# Side-chain swaps in a minibinder against Cmr5

Target, the CRISPR type III-B/RAMP module-associated protein Cmr5 from Pseudomonadota: MQTLQQLRAKHALQKVQELVPLREGDKHKARASELPFMIHANGLGQAAAFFRSKDKDGYPEVYAVLDSWLRSEGRPFSGKPDLLTAITTCDMHTYRLAQAEAMHYMDWVKKFAKAYL

Starting minibinder, 73 residues: SAEELIRELFERNFVGGLPSERFYEFMERLLDRYGDRNPEIPALFIEFFRAYMSGASEDELLSVLKRLYKAAQ

Here is the predicted structure of the unmutated complex.
């Protein structure tokens, strides 16, 4: 059985490597640095909504990376149809768990983006 | 000067309205170094990103960044 940190890193590495062939590394690295910063400054809900509102410049891809983790098995939004629906329908306890988890996970995404993109 | 440095950083990292990785690295360093010691710094980051997400002008964003830099000194 792997630790939660190992699971975060494994998932993040896979998702970042899926971005490599898109050849948008500068944009993906910038958005991967931006998302955790917005979560810290303004909360998960506002950050996710902002990213979802954009249709280029790396926003959709990095939104999808975080979305895929938070809705994976054992994560706070497991079984939900999408990230924004989960955020807008969950209770305060689940929201706080998801926000903390997003910060831990995005730290791995940011590090792997710098290494591989 | 400090104002010239902030304006230069903003112009280099917001050309086309799109923040770069370098901009966020700078902001992260400010928060790490000064965020616990001066509560105005985290509050100004919140103000900056609210303005940014609302489509504020370059002049408005630069004004907040100048206040942030002064608070960090």
């Amino acid at each position: 059985m792997q630790t939660l940190q190992q699971l975060r890193a494994k998932h993040a590495l896979q998702k970042v490597q899926e971005l490599v062939p898109l050849r948008e590394g500068d944009k993906h690295k910038a958005r991967a640095s931006e998302l955790p910063f917005m979560i810290h400054a303004n909360g998960l809900g506002q950050a996710a909504a902002f990213f979802r509102s954009k249709d280029k410049d790396g926003y959709p891809e990095v939104y999808a990376v975080l979305d895929s983790w938070l809705r994976s098995e054992g994560r706070p939004f497991s079984g939900k149809p999408d990230l924004l629906t989960a955020i807008t329908t969950c209770d305060m306890h689940t929201y706080r768990l998801a926000q903390a988890e997003a910060m831990h996970y995005m730290d791995w995404v940011k590090k792997f983006a710098k290494a591989y993109l | 000067s400090a104002e010239e440095l902030i304006r230069e950083l903003f112009e280099r990292n917001f050309v086309g309205g799109l923040p770069s990785e370098r901009f966020y690295e700078f902001m992260e360093r400010l928060l790490d170094r000064y965020g616990d010691r001066n509560p105005e710094i985290p509050a100004l980051f919140i103000e900056f990103f609210r303005a940014y997400m609302s489509g504020a002008s370059e002049d408005e964003l630069l004004s907040v960044l100048k206040r942030l830099y002064k608070a960090a000194q």

The target site is mostly helical. Phe37, Met38, Ala41 and Phe50 form a hydrophobic patch, bordered by polar residues including Lys29, Arg31, Glu34, Asn42, Asp57, Tyr59, Lys110 and Lys114. The binder meets it with helices 2 and 3 and the loop before helix 2. All structures and binding effects here are computed predictions, not experimental findings.

## Step 1: L31V

Should the binder carry L31V, its predicted affinity holds about steady. Leu31 in binder helix 2 rests on target Phe37, while the shorter valine makes no lasting contact. That contact seems to contribute little, and the starting design remains the best design so far.

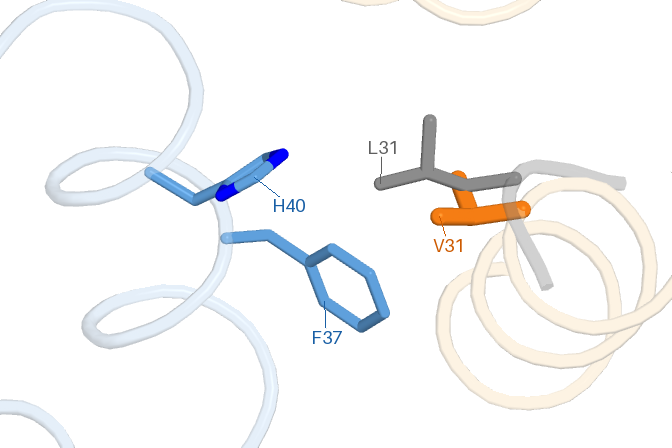
L31V near target Phe37 and His40, with the old side chain gray, the new one orange and target residues blue. Only one of the repeated predictions is pictured each time, with dashes for its possible hydrogen bonds; only those that persist from model to model count as bonds in the text.

## Step 2: F45Y + M53E

If F45Y + M53E is introduced, the predicted verdict is impairment. In binder helix 3, Phe45 has no stable target contact, whereas Met53 lies against target Met38, Asn42, Gln46 and Phe50. The variant cannot be placed reliably. A charge in that partly hydrophobic pocket is a plausible cause, though the swaps are not separated.

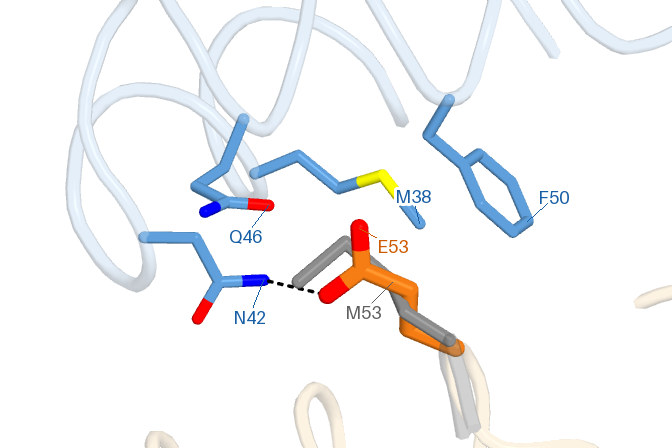
M53E with target Met38, Asn42, Gln46 and Phe50.

## Step 3: S20I + M53N

The S20I + M53N variant is predicted to destabilize binding, and its position on the target is uncertain. Binder loop residue Ser20 only grazes target Ala30. Asparagine at 53 may cover target Met38 and Phe50 poorly, but the isoleucine could also contribute.

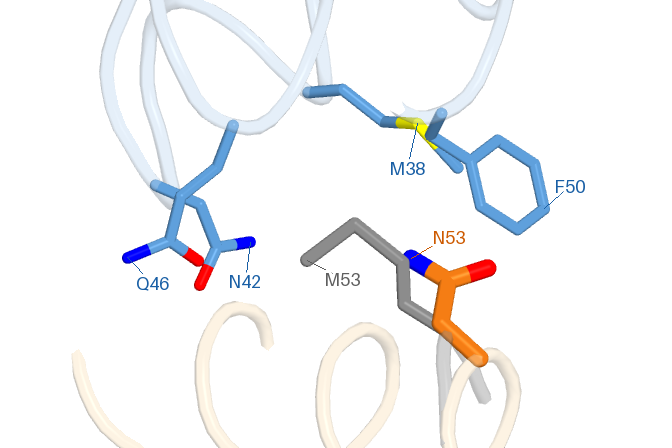
M53N overlaid on the earlier pose, with target Met38, Asn42, Gln46 and Phe50.

## Step 4: E21D + Y24E + E28L + F49M

Predicted binding under E21D + Y24E + E28L + F49M is impaired, with no dependable pose. Originally, binder Glu21 touches target Lys29, Glu28 pairs with target Lys110, and the Tyr24 and Phe49 rings meet target Phe37. Losing aromatic packing and a salt bridge while adding an acid beside target Glu34 could all matter.

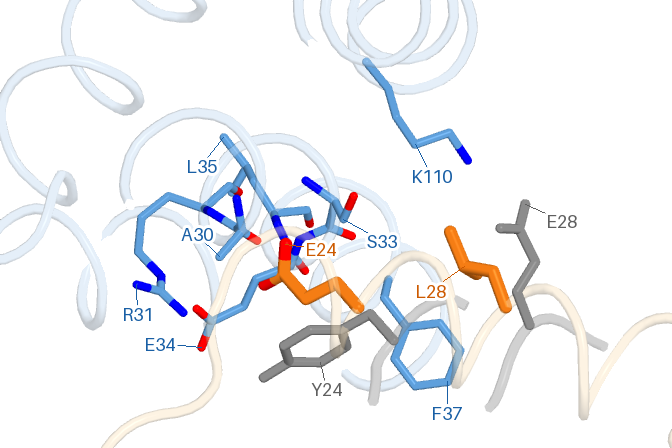
Y24E and E28L overlaid on the earlier pose, near target Glu34, Phe37 and Lys110.

## Step 5: F45M

The F45M variant is expected to bind more strongly, and becomes the best design so far. Met45 just brushes target Phe37, where Phe45 had no steady contact. Binder Glu28 takes over the salt bridge to target Lys114 from Glu25 and settles against target Lys110. Binder Glu21 reaches target Ala30, while Phe49 leaves target Met38. The gain may come from this resettling more than from methionine's own contact.

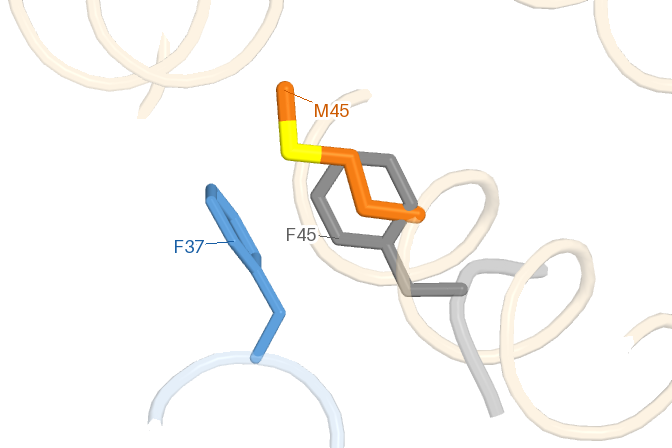
F45M beside target Phe37.

## Step 6: L18F + E28R

With L18F + E28R, predicted affinity falls sharply and no convincing complex emerges. Binder loop residue Leu18 sits against target Arg31, Asp57 and Tyr59, where a ring may be too bulky. Arginine at 28 likely turns attraction to target Lys110 and Lys114 into repulsion.

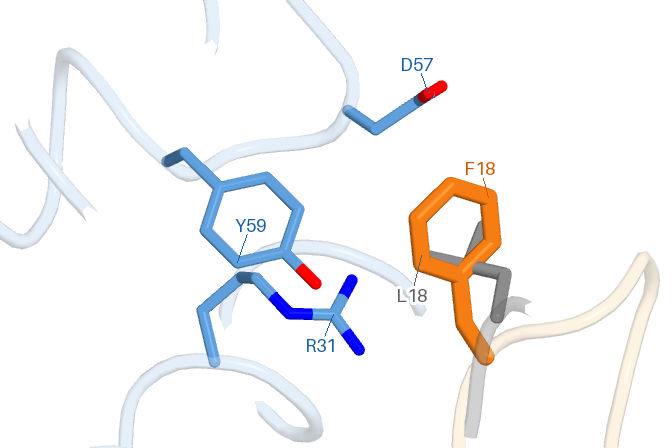
L18F with target Arg31, Asp57 and Tyr59.

## Step 7: P19A + E21A + Y24N + R50V

If P19A + E21A + Y24N + R50V is introduced, the model predicts severe impairment and cannot settle on a pose. Binder Pro19 hydrogen-bonds through its backbone to target Arg31, and Glu21 pairs with target Lys29. Binder Tyr24 hydrogen-bonds to target Glu34, and Arg50 to the backbone of target Ala41. With all of these disturbed, no single swap can be blamed.

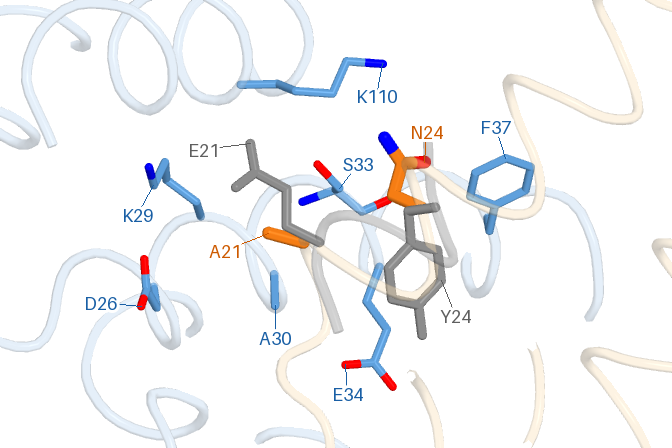
Y24N and E21A overlaid on the earlier pose, near target Lys29, Glu34 and Phe37.

## Step 8: E21I + M53F

The computed verdict on E21I + M53F is destabilizing. Binder Ile21 still touches target Lys29 and Ala30, escaping the like charge of target Asp26 but giving up the salt bridge. Binder Phe53 keeps target Met38 and Phe50 but loses Asn42 and Gln46, and the bond from binder Tyr24 to target Glu34 disappears. Added hydrophobicity apparently fails to repay the lost polar contacts.

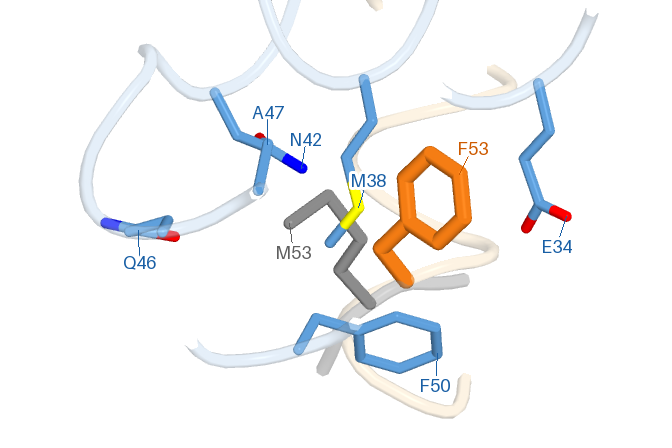
M53F with target Met38, Asn42, Gln46 and Phe50.

## Step 9: P19E + E21K + E28R + Y52F

Modelled binding under P19E + E21K + E28R + Y52F is badly impaired, leaving the pose unresolved. Binder positions 21 and 28 turn positive opposite target lysines, probably causing repulsion. The loop also loses its rigid proline, and binder position 52 loses the hydroxyl that bonds to target Tyr59.

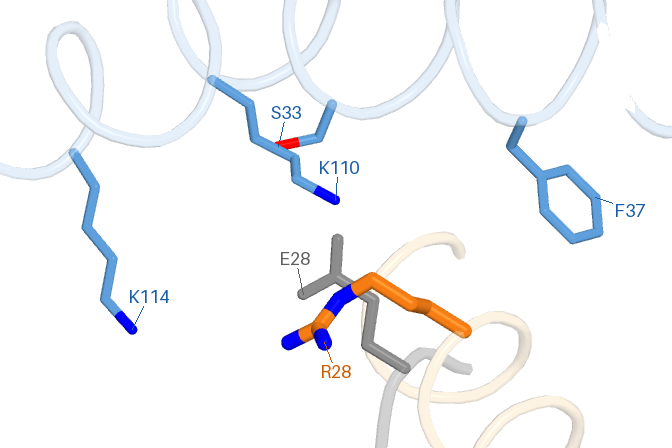
E28R with target Phe37, Lys110 and Lys114.

## Step 10: L18V + E28I

The L18V + E28I variant is expected to bind more weakly, and cannot be docked with confidence. Valine shortens the binder loop's reach toward target Arg31, Asp57 and Tyr59, while isoleucine cannot form salt bridges with target Lys110 and Lys114. This step alone cannot tell the effects apart.

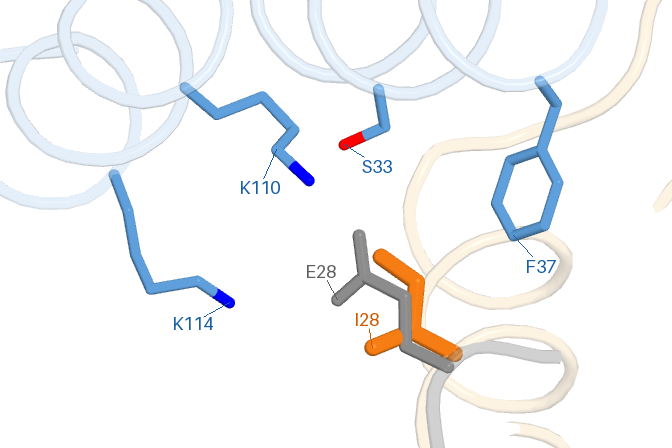
E28I with target Phe37, Lys110 and Lys114.

## Step 11: L18F + P19A + S20A + R50Q

Should the binder carry L18F + P19A + S20A + R50Q, its predicted affinity drops steeply, without a trustworthy pose. Remodelling the binder loop may disturb its backbone bond to target Arg31. Glutamine at 50 may also miss the target Ala41 backbone that arginine reaches.

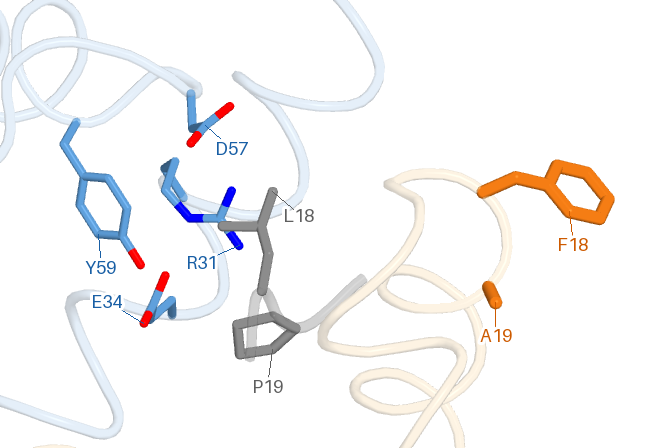
L18F and P19A overlaid on the earlier pose, with target Arg31, Asp57 and Tyr59.

## Step 12: M53D

With M53D, the predicted verdict is heavy impairment, and the binder has no clear placement. This lone swap replaces methionine with a short acid beside target Met38 and Phe50. Shielding a charge from water is costly, which suggests that binder position 53 needs nonpolar character, consistent with steps 2 and 3.

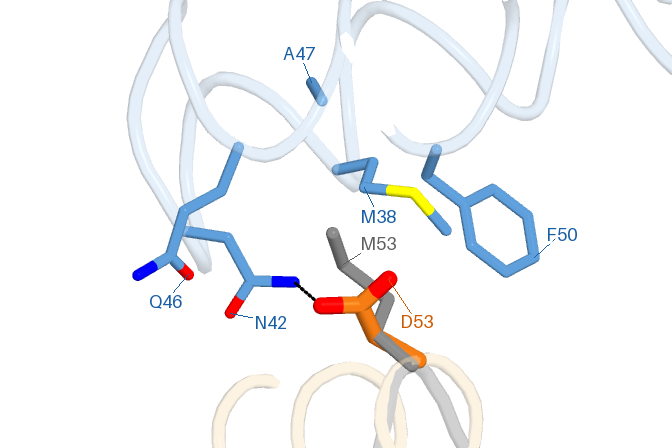
M53D with target Met38, Asn42, Gln46 and Phe50.

## Step 13: Y24A + I46S

Y24A + I46S is predicted to be destabilizing. Binder Ala24 keeps target Ser33 but loses Glu34 and Phe37. Binder Ser46 trades packing on target His40 and Ala41 for hydrogen bonds to Asn42 and the Ala41 backbone. Binder Pro19, Glu25 and Leu31 gain contacts, but Glu21 loses its salt bridge and Glu28 its packing. The new bonds seem a poor substitute for the larger side chains.

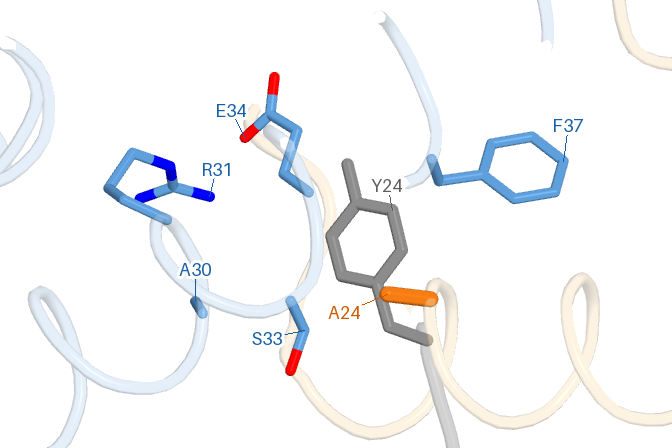
Y24A with target Ser33, Glu34 and Phe37.

## Step 14: F49Y

Predicted binding under F49Y is greatly impaired, and the model finds no reliable arrangement. Phe49 in binder helix 3 lies against target Phe37. Tyrosine adds only a hydroxyl, so this spot probably lacks room or a bonding partner for it.

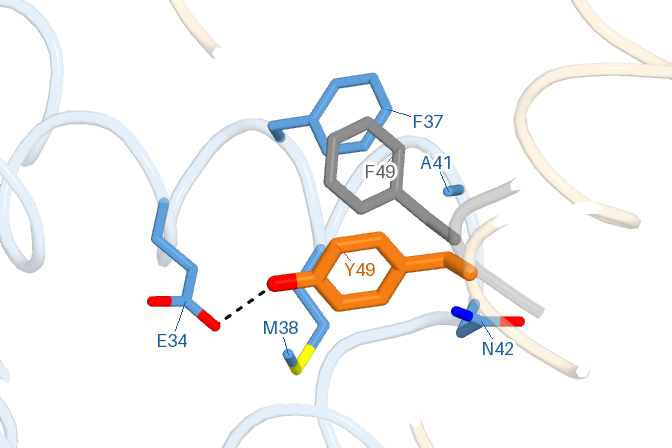
F49Y with target Phe37, Met38 and Ala41.

## Step 15: E28D + Y52R

The E28D + Y52R variant is expected to bind more strongly, and is carried forward. Binder Asp28 keeps the salt bridge to target Lys110, though not Lys114. Binder Arg52 gives up tyrosine's packing on target Met38 and Phe50, retains the bond to Tyr59 and adds a salt bridge to Glu34. Binder Leu31 regains target Phe37, and Phe49 gains target Met38 and a backbone bond to Asn42. The new charge pair may help, but neither swap is tested alone.

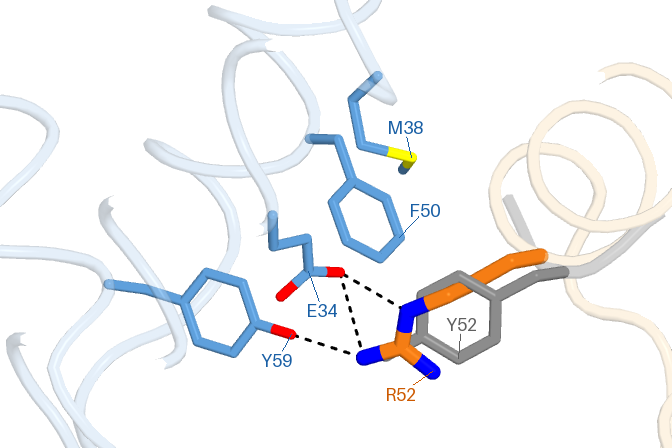
Y52R with target Glu34, Met38, Phe50 and Tyr59.

## Step 16: L18K

Should the binder carry L18K, its computed affinity falls a long way and its pose becomes uncertain. Binder Leu18 now rests on target Asp57 and Tyr59. Lysine might seem suited to the aspartate, but target Arg31 is also nearby and may repel it.

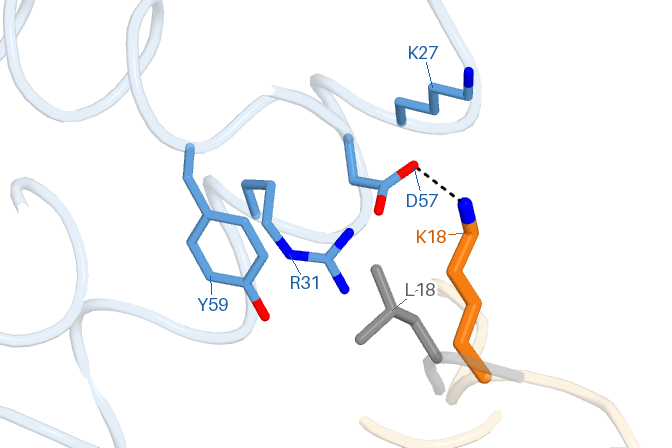
L18K with target Lys27, Arg31, Asp57 and Tyr59.

## Step 17: L18V

If L18V is introduced, the predicted verdict is improvement, and the swap is kept. Binder Val18 touches target Asp57 but no longer Tyr59, so contacts do not explain the gain. A compact side chain may suit the loop. This points to E28I as the likelier problem in step 10, although the background differs.

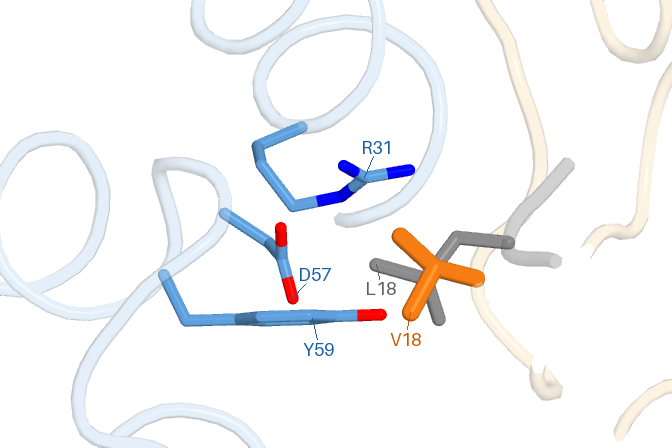
L18V with target Arg31, Asp57 and Tyr59.

## Step 18: S20N + S54R

S20N + S54R is predicted to stabilize binding, giving a new best design so far. Binder Asn20 grazes target Arg31 as well as Ala30, while position 54 in helix 3 has no steady target contact before or after. These faint contacts leave the gain unexplained.

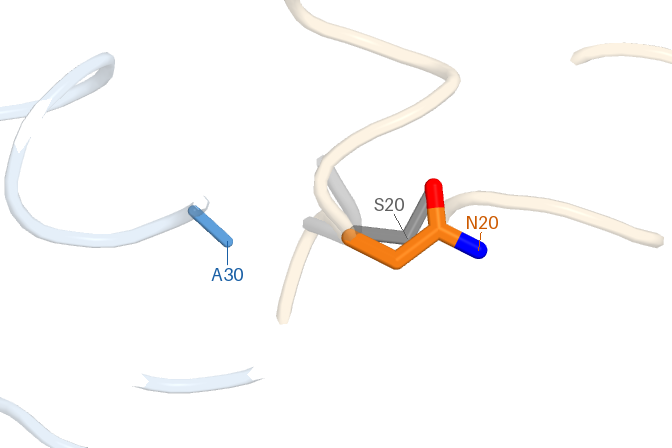
S20N beside target Ala30.

## Step 19: L5E + L31K + M45F + M53V

Modelled binding under L5E + L31K + M45F + M53V is improved, and all four swaps are kept. Position 5 in binder helix 1 stays clear of the target. Binder Lys31 still lies on target Phe37, presumably through its carbon chain, and the restored Phe45 now packs there too. Binder Val53 holds target Met38, Asn42 and Phe50 but not Gln46, and Arg52 gains target Met38. Better coverage of the hydrophobic patch may be responsible, though no swap is isolated.

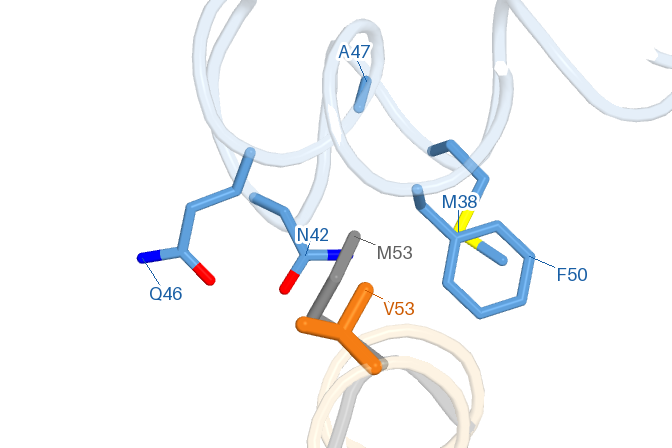
M53V with target Met38, Asn42, Gln46 and Phe50.

## The resulting design

The best design overall comes from step 19 and differs from the start by L5E + L18V + S20N + E28D + L31K + Y52R + M53V + S54R. It has a confidently modelled interface and is predicted to bind far better than the start.

Final sequence: SAEEEIRELFERNFVGGVPNERFYEFMDRLKDRYGDRNPEIPALFIEFFRARVRGASEDELLSVLKRLYKAAQ

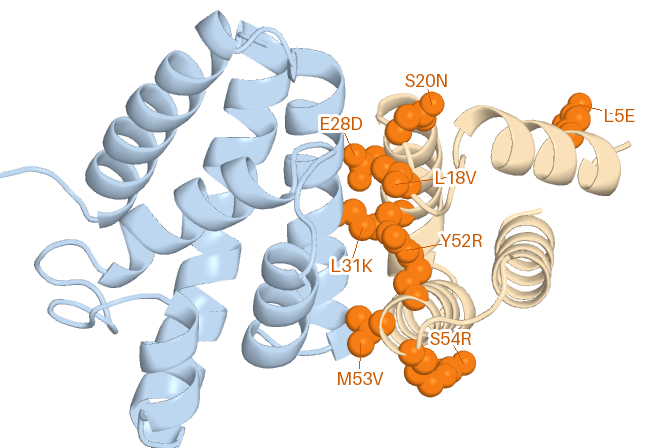
The final complex, with the target pale blue, the binder pale orange and side chains that differ from the start as orange spheres.

## What Cmr5 wants from a binder

The predictions favor nonpolar cover over the central patch. Binder Tyr24, Met27, Phe45 and Phe49 surround target Phe37, Ile46 covers target His40 and Ala41, and valine or methionine at 53 meets target Met38 and Phe50. Binder position 31 appears tolerant.

Around the edge, they favor complementary charges: binder Glu21 for target Lys29, an acid at 28 for target Lys110 and Lys114, and Arg52 for target Glu34. The loop does best with compact Val18. Binder Pro19 and Arg50 retain their hydrogen bonds to target Arg31 and Ala41, though neither is tested alone.

The clearest things to avoid in the binder are aspartate at 53, tyrosine at 49 and lysine at 18, each strongly unfavorable by itself in the predictions. Combined swaps also argue, less firmly, against removing the acids at 21 and 28, losing the ring at 24, or placing phenylalanine at 18 or 53.